Mutating a nanobody against an HMA domain-containing protein

Target, an HMA domain-containing protein: MSTHRFKTNIKCGGCISTVTPILDKTPGIYNWEVDTNTPDKVLTVEGDASSEAIILAVELAGYTAVEIDA

Starting nanobody, numbered sequentially along the chain: QVQLVESGGGLVQAGGSLRLSCAASGRTDRISATAWFRQAPGKEREFVAAVYSDGFLLYADSVKGRFTISRDNAKNTVFLQMNSLKPEDTAVYYCAALEPIRVRGHLAAITYWGQGTQVTVSS

Backbone model:
């Protein structure tokens, strides 16, 4: 069980609705949350998924992610 | 370093079918996912379907059951079979390929885009 944080461009509730089905289907993601009230729009993910898998899921939804805790 | 070329777009009547192709060339061994997006005039680009390198498939709800994404394992080519087309499917369809990278220790991705292919569905 790990926590990973990513800088993203997920700006609003509609953007969250777009990423939700993809993140929810990504194996190993147990919990996730996006803080859209900050400039970095930080996505926090808890689970066993690799940072690579999470970044790909965000990118497939049409947004970008860069891992903060490299 | 990766080039994507879409083909197969065109004009079709509602209820018809089209098959789009996305051919990749260059350094494709690092591509971890390939996806289709579409953008209608005056709208934001939206996700359509994706295939991961491990074979996992994902579809937008608006196309689920009508569109099928597939990949030719011997090729760097991904297909989108579009059945039961509706006027609402009219858009430019873009292929995208995703390559994970590490920049100064931080994991990110590069997205490569094709030029797009027009799909027009008339009623």
């Amino acid at each position: 069980m790990s926590t990973h944080r990513f800088k993203t461009n997920i700006k609003c509730g509609g953007c969250i609705s777009t990423v939700t089905p993809i993140l929810d289907k990504t194996p190993g993601i147990y919990n996730w949350e996006v803080d859209t009230n900050t400039p970095d729009k930080v996505l926090t993910v808890e689970g066993d998924a690799s940072s690579e898998a999470i970044i790909l899921a965000v990118e497939l939804a049409g947004y970008t992610a860069v891992e903060i805790d490299a | 370093q990766v080039q994507l070329v879409e083909s197969g777009g065109g004009l079709v009547q509602a209820g018809g079918s089209l098959r789009l192709s996305c051919a990749a060339s260059g350094r494709t061994d690092r591509i971890s996912a390939t996806a289709w997006f579409r953008q209608a005039p005056g709208k934001e680009r939206e996700f359509v379907a994706a295939v991961y390198s491990d074979g996992f498939l994902l579809y937008a709800d608006s196309v689920k059951g009508r569109f099928t994404i597939s990949r030719d394992n011997a090729k760097n080519t991904v297909f989108l079979q579009m059945n039961s087309l509706k006027p609402e499917d009219t858009a430019v369809y873009y292929c995208a390929a995703l390559e994970p990278i590490r920049v100064r220790g931080h994991l990110a991705a590069i997205t490569y885009w094709g030029q797009g292919t027009q799909v027009t569905v008339s009623s």

Every structure and binding outcome here is a computational prediction, not a measurement.

1. Q: The binder's P100, in CDR3, rests against the target's E52. If the binder carried P100->G, would its predicted binding get stronger? A: No, it would weaken instead. The variant cannot be placed reliably on the target. Glycine removes both a contact surface and proline's rigidity, which probably loosens the loop. The starting design remains the template.

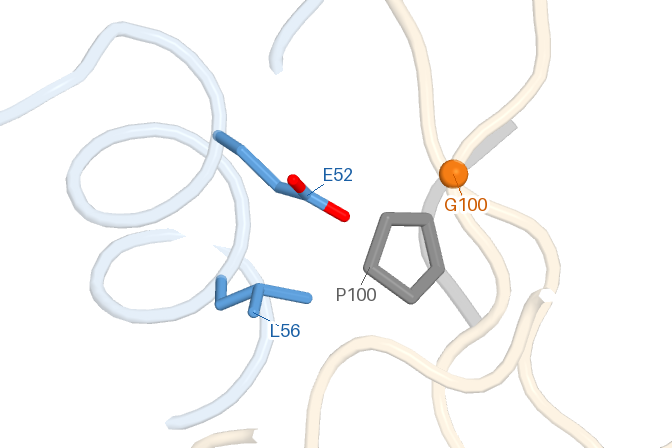
P100->G beside the target's E52 and L56, with the old side chain gray, the new one orange and target residues blue. In every panel, a dashed line is a polar contact in that particular model; the text counts only contacts that most of the models share.

2. Q: The binder's R102, in CDR3, forms a salt bridge with the target's E67. With R102->D, is the binder predicted to become less sticky? A: No, equally sticky. D102 finds no lasting partner, and the binder's L107 stops nestling against E67. Since even reversing the charge is tolerated, the bridge probably contributes little. The template stays.

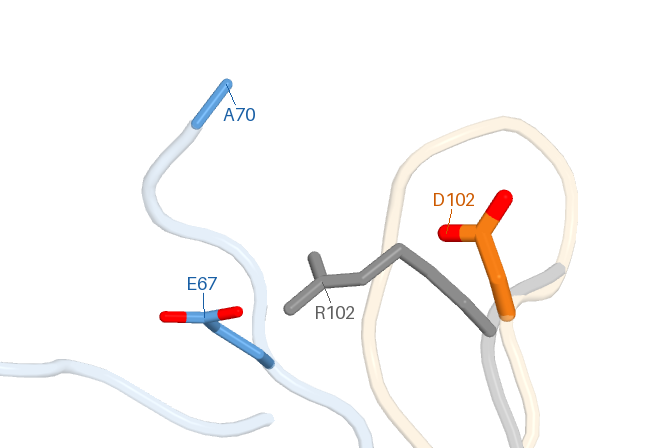
R102->D with the target's E67 and A70.

3. Q: The binder's H106, in CDR3, hydrogen-bonds to the backbone of the target's E67 and I68 and touches A70. Is H106->R predicted to be better, worse or a tie? A: Better. R106 keeps the hydrogen bond to I68 and now lies against that residue. A long, positive side chain may suit this acidic end of the target, though no new salt bridge appears. This variant becomes the template.

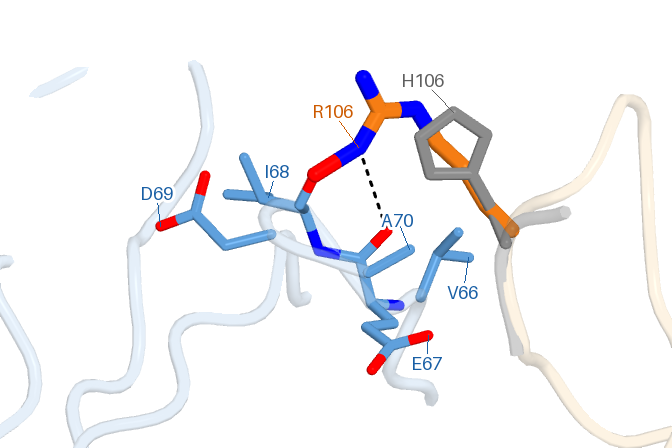
H106->R along the target's V66, E67, I68, D69 and A70.

4. Q: The binder's F56, in CDR2, leans on P27 in a target loop. Where does F56->L land relative to the template in predicted binding? A: Below it. L56 of the binder still reaches P27, so the partner is unchanged. A flat aromatic face may cover the proline ring better than a branched side chain does. F56 is retained.

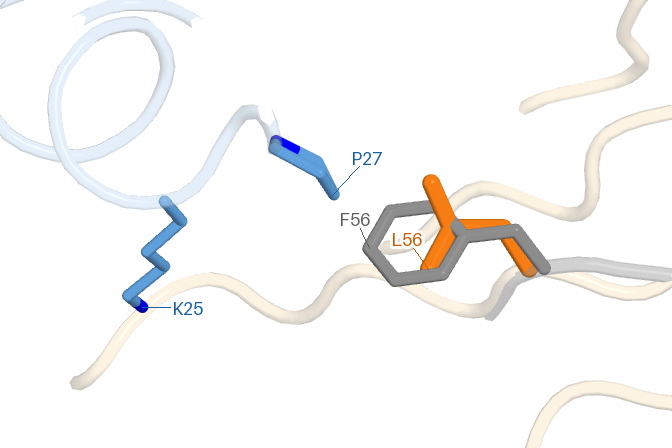
F56->L near the target's K25 and P27.

5. Q: The binder's L107, in CDR3, fits among the target's S51, E52, I55 and E67, and hydrogen-bonds with E67 backbone to backbone. Is predicted binding improved by L107->Y? A: It appears not; binding worsens sharply. No dependable bound structure emerges. Tyrosine is probably too bulky for this space between helix and strand, and may pull the backbone out of register. The template is unchanged.

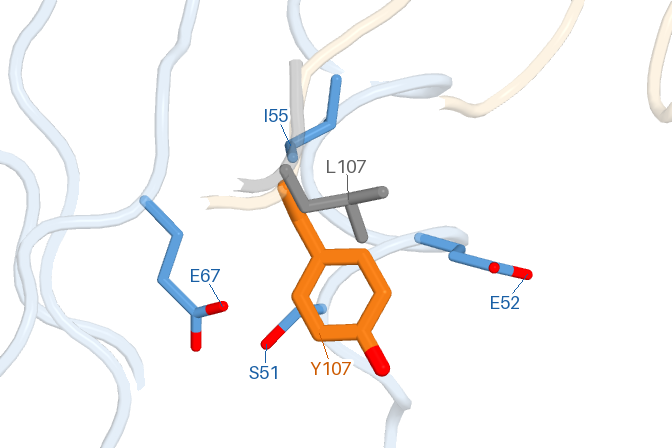
L107->Y with the target's S51, E52, I55 and E67.

6. Q: In CDR2, the binder's Y52 contacts the target's L56 and L60, and F56 contacts P27; in CDR3, A108 contacts V66. If the binder carried Y52->W + F56->Y + A108->G, would its predicted binding get stronger? A: No, it would weaken greatly. The binder's position becomes uncertain. Tryptophan might crowd the leucines, or glycine might slacken CDR3, but no single mutation can be blamed. None is kept.

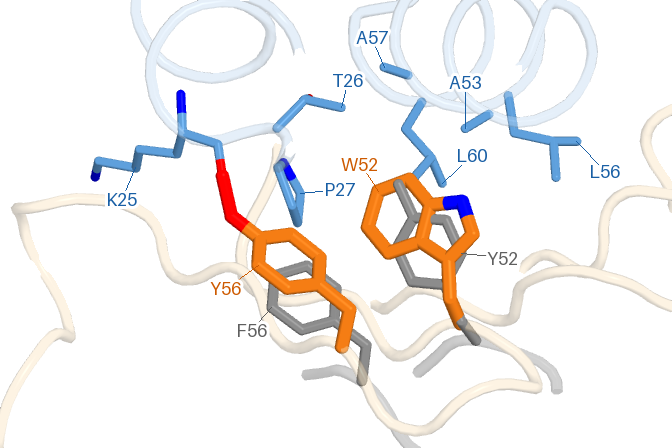
Y52->W and F56->Y amid target residues including K25, P27, L56 and L60.

7. Q: The binder's T111, in CDR3, hydrogen-bonds to the target's E59. With T111->I, is the binder predicted to become less sticky? A: No, equally sticky. Isoleucine cannot make that bond, but settles against E59 instead. Contact with the glutamate's carbon chain may offset the loss, or the bond may have been worth little. The template keeps T111 after this trial.

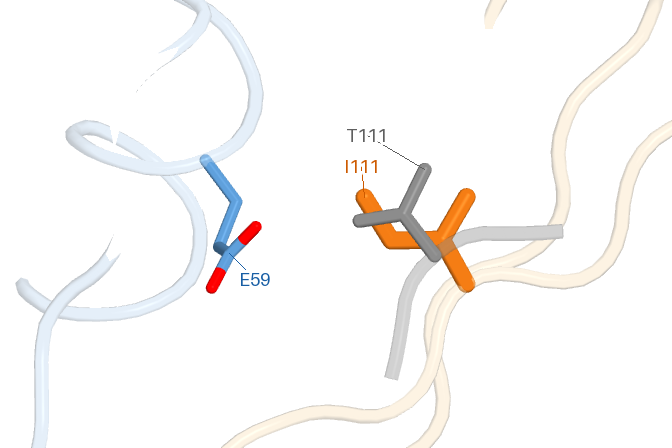
T111->I beside the target's E59.

8. Q: The binder's Y52 lies on the target's L56 and L60, R104 in CDR3 has no consistent partner, and T111 hydrogen-bonds to E59. How would you tag the prediction for Y52->F + R104->D + T111->I: better, worse or tie? A: Better. F52 keeps both leucines, D104 stays clear of the target, and I111 only grazes E59. The binder's Y59 loses a backbone hydrogen bond to the target's K25, and its L98 loses touch with E59.

Shedding tyrosine's hydroxyl may suit the greasy leucine surface. Since T111->I alone ties, the gain probably involves one or both of the other mutations, but their shares are unknown. All three enter the template.

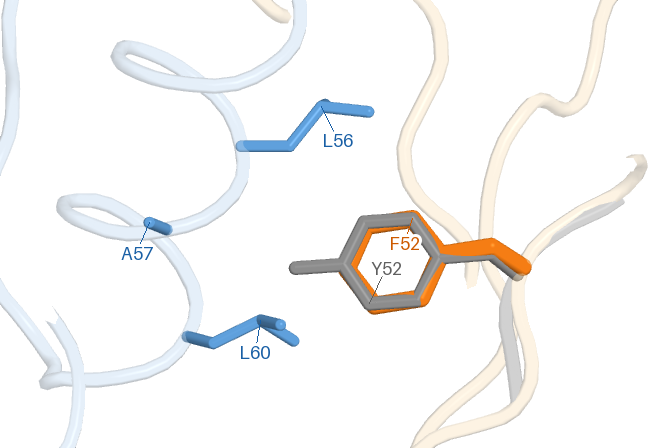
Y52->F with the target's L56, A57 and L60.

9. Q: The binder's A33, in CDR1, just brushes the target's L56. Where does A33->G land relative to the template in predicted binding? A: Far below it. The model no longer settles on a bound arrangement. So faint a contact hardly explains this; the methyl group may support the neighboring loops, or glycine may make the backbone too mobile. A33 stays.

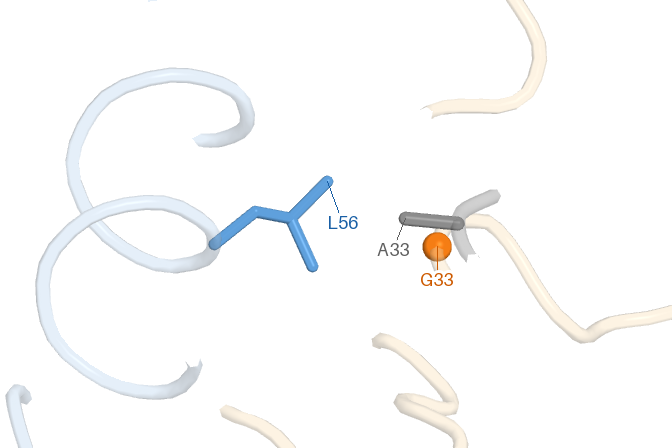
A33->G near the target's L56.

10. Q: The binder's R102 still pairs with the target's E67 through a salt bridge. Is predicted binding improved by R102->I? A: It appears not; nothing much changes. I102 makes no persistent contact. An acidic and a hydrophobic replacement have now both tied with arginine, suggesting that the interface depends little on this side chain. The template keeps R102.

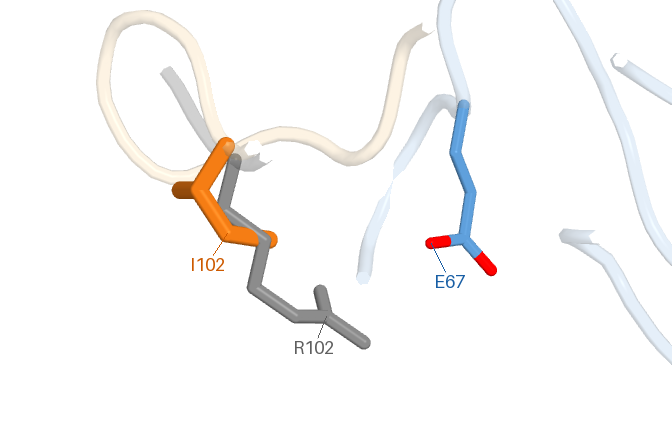
R102->I with the target's E67.

11. Q: The binder's P100 touches the target's E52. If the binder carried P100->I, would its predicted binding get stronger? A: Yes, it would get stronger. I100 reaches I55 and L56 as well as E52, along one target helix. The binder's S32 trades a hydrogen bond to E52 for contact with L56, while R102 loses its bridge to E67 and L107 its contact with S51.

Broader nonpolar coverage of the helix probably outweighs those losses. Set beside the glycine result, this suggests that the position benefits from filling space and does not require proline's ring. The variant becomes the template.

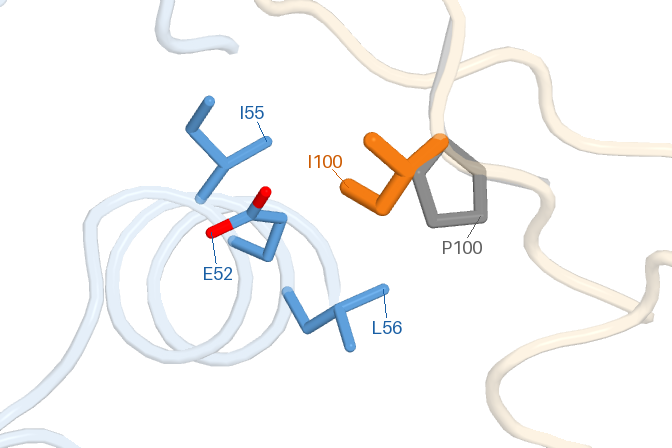
P100->I with the target's E52, I55 and L56.

12. Q: In the binder's CDR3, G105 skims the target's E67, L107 contacts E52 and E67 and bonds to E67 through its backbone, and A108 lightly meets I55, A65 and V66. With G105->K + L107->A + A108->Y, is the binder predicted to become less sticky? A: Yes, less sticky. K105 only brushes E67 and D69, and Y108 lies against V66. A107 keeps the backbone pairing but loses leucine's side-chain contacts.

Elsewhere, the binder's A33 gains contact with the target's L56, and R102 forms salt bridges with E52 and E67, yet these do not rescue the variant. Emptying leucine's space is a plausible cause, though it is not tested alone. The template stands.

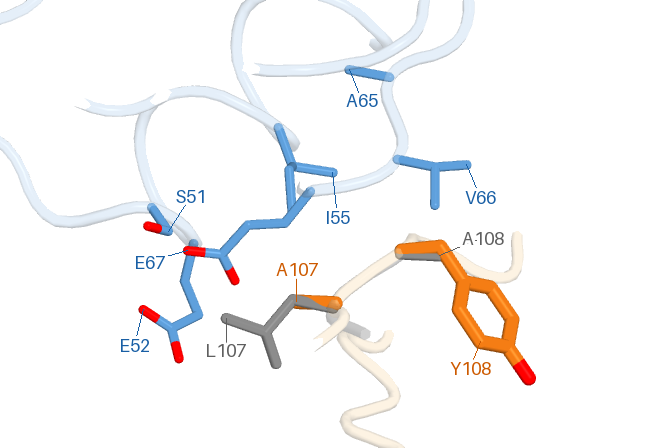
L107->A and A108->Y among the target's S51, E52, I55, A65, V66 and E67.

13. Q: In this template, the binder's R106 has only glancing contact with the target's V66, E67, I68 and D69. Is R106->W predicted to be better, worse or a tie? A: Worse. W106 spreads over the target's K7, V66 and I68, and the binder's Y59 regains its backbone bond to K25. But L107 loses its snug contact with E67 and one backbone hydrogen bond to it. The large ring may gain its contacts at its neighbor's expense, and the positive charge is gone too. R106 stays.

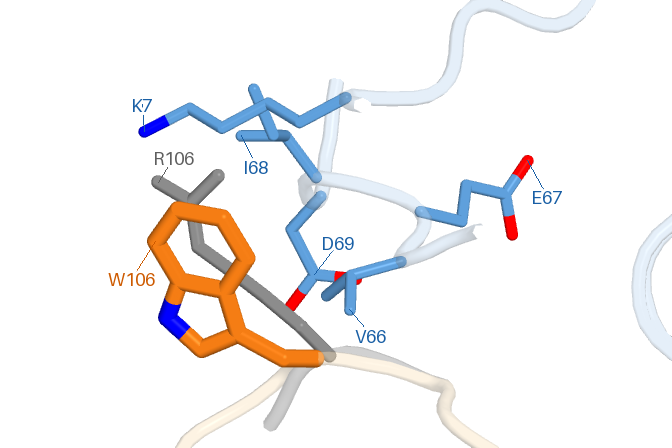
R106->W with the target's K7, V66, E67, I68 and D69.

14. Q: The binder's I100 covers the target's E52, I55 and L56. Where does I100->V land relative to the template in predicted binding? A: Below it. V100 keeps E52 and L56 but misses I55, and the binder's L107 loses contact with E52. The binder's R102 regains its bridge to E67 and A108 presses on V66, without making up the difference. One carbon shorter, valine probably underfills the site. I100 is retained.

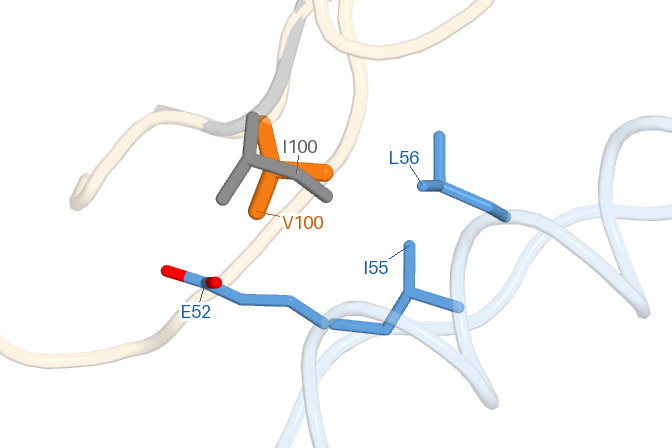
I100->V with the target's E52, I55 and L56.

15. Q: The binder's F52 sits on the target's L56 and L60, Y59 in CDR2 grazes K25, and I100 meets E52, I55 and L56. Is predicted binding improved by F52->P + Y59->V + I100->W? A: It appears not; binding worsens greatly. No trustworthy placement is found. Proline could distort CDR2 and tryptophan could overfill the space at the helix, but the three effects cannot be separated. All are discarded.

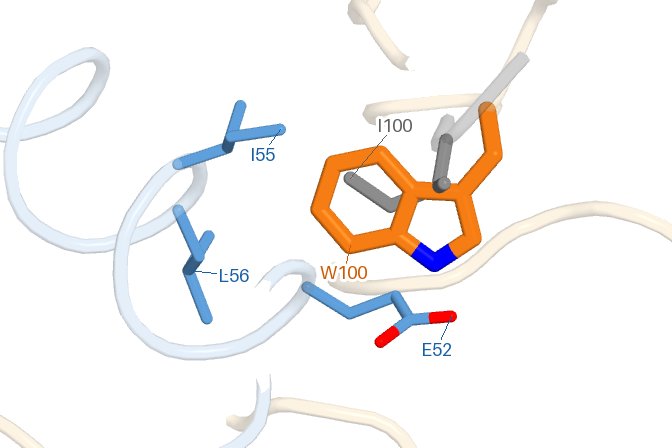
I100->W with the target's E52, I55 and L56.

16. Q: The binder's Y59 makes only slight contact with the target's K25. If the binder carried Y59->F, would its predicted binding get stronger? A: No, it would stay about the same. F59 skims K25 just as lightly, and the binder's A108 gains firmer contact with the target's V66. The hydroxyl seems to do little for this interface. The template keeps Y59.

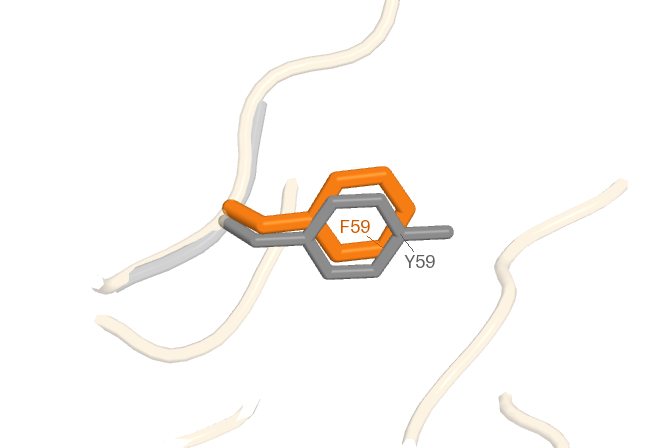
Y59->F, with no target residue close enough to be drawn.

17. Q: The binder's A33 has no regular contact here, L98 in CDR3 lies against the target's L56 and L60, and L107 contacts E52 and E67, with backbone bonds to the latter. With A33->W + L98->Y + L107->I, is the binder predicted to become less sticky? A: Yes, much less sticky. The complex cannot be modelled with confidence. Two enlarged side chains may crowd the binding face, and isoleucine branches closer to the backbone than leucine, but the culprit is unresolved. The template is unchanged.

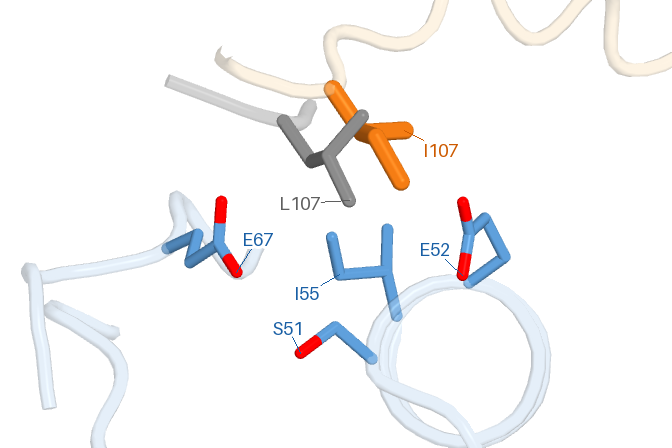
L107->I, with the variant laid onto the earlier design's pose, beside the target's S51, E52, I55 and E67.

18. Q: The binder's L58, in CDR2, rests on the target's K25, while G105 brushes E67 and R106 skims V66 through D69. Which tag fits the prediction for L58->I + G105->A + R106->Q: better, worse or tie? A: Worse. I58 keeps K25, A105 grazes E67 and D69, and Q106 contacts V66 and E67, hydrogen-bonding to the E67 backbone. The binder's L107 loses one backbone bond to E67, as it does with R106->W. That loss or the missing charge may matter, though no mutation is isolated. None is carried forward.

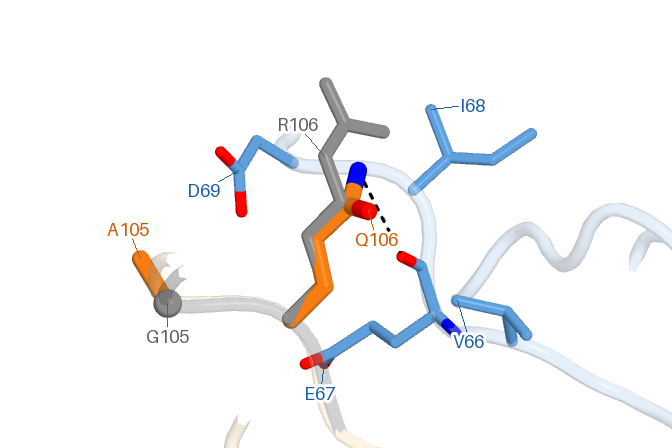
R106->Q and G105->A with the target's V66, E67, I68 and D69.

The best design overall comes from trial 11 and carries Y52->F + P100->I + R104->D + H106->R + T111->I. It is predicted to bind far better than the starting nanobody, and its modelled interface is moderately confident.

Final sequence: QVQLVESGGGLVQAGGSLRLSCAASGRTDRISATAWFRQAPGKEREFVAAVFSDGFLLYADSVKGRFTISRDNAKNTVFLQMNSLKPEDTAVYYCAALEIIRVDGRLAAIIYWGQGTQVTVSS

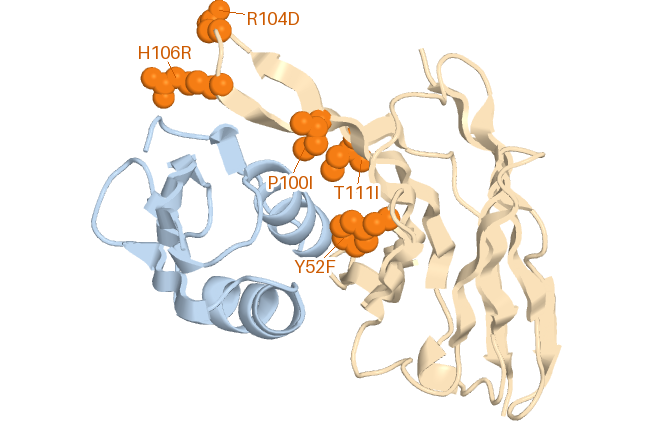
The whole final complex, with the target pale blue, the binder pale orange and side chains that differ from the start as orange spheres.

What does this target want from a binder? The predictions favor close hydrophobic coverage of the helix bearing its E52, I55, L56, E59 and L60. The binder's F37, F47, A50, F52 and L98 gather around L60, while A109 and I111 meet E59. At binder position 100, isoleucine does better than proline or valine, apparently by reaching both I55 and L56.

Along the target's strand, the predictions favor leucine at binder position 107, with its backbone paired to E67, and arginine at 106 over histidine or tryptophan. On the other side, they favor phenylalanine over leucine at binder position 56, against the target's P27. Nearby, the binder's L58 and D61 hold the target's K25 through nonpolar contact and a salt bridge.

The predictions argue against glycine at binder positions 33 and 100, tyrosine at 107, and changes that disturb the backbone bonds to the target's E67. Binder positions 59, 102 and 111 tolerate the single replacements tried, so a well-fitted side chain appears to matter more here than an extra polar contact.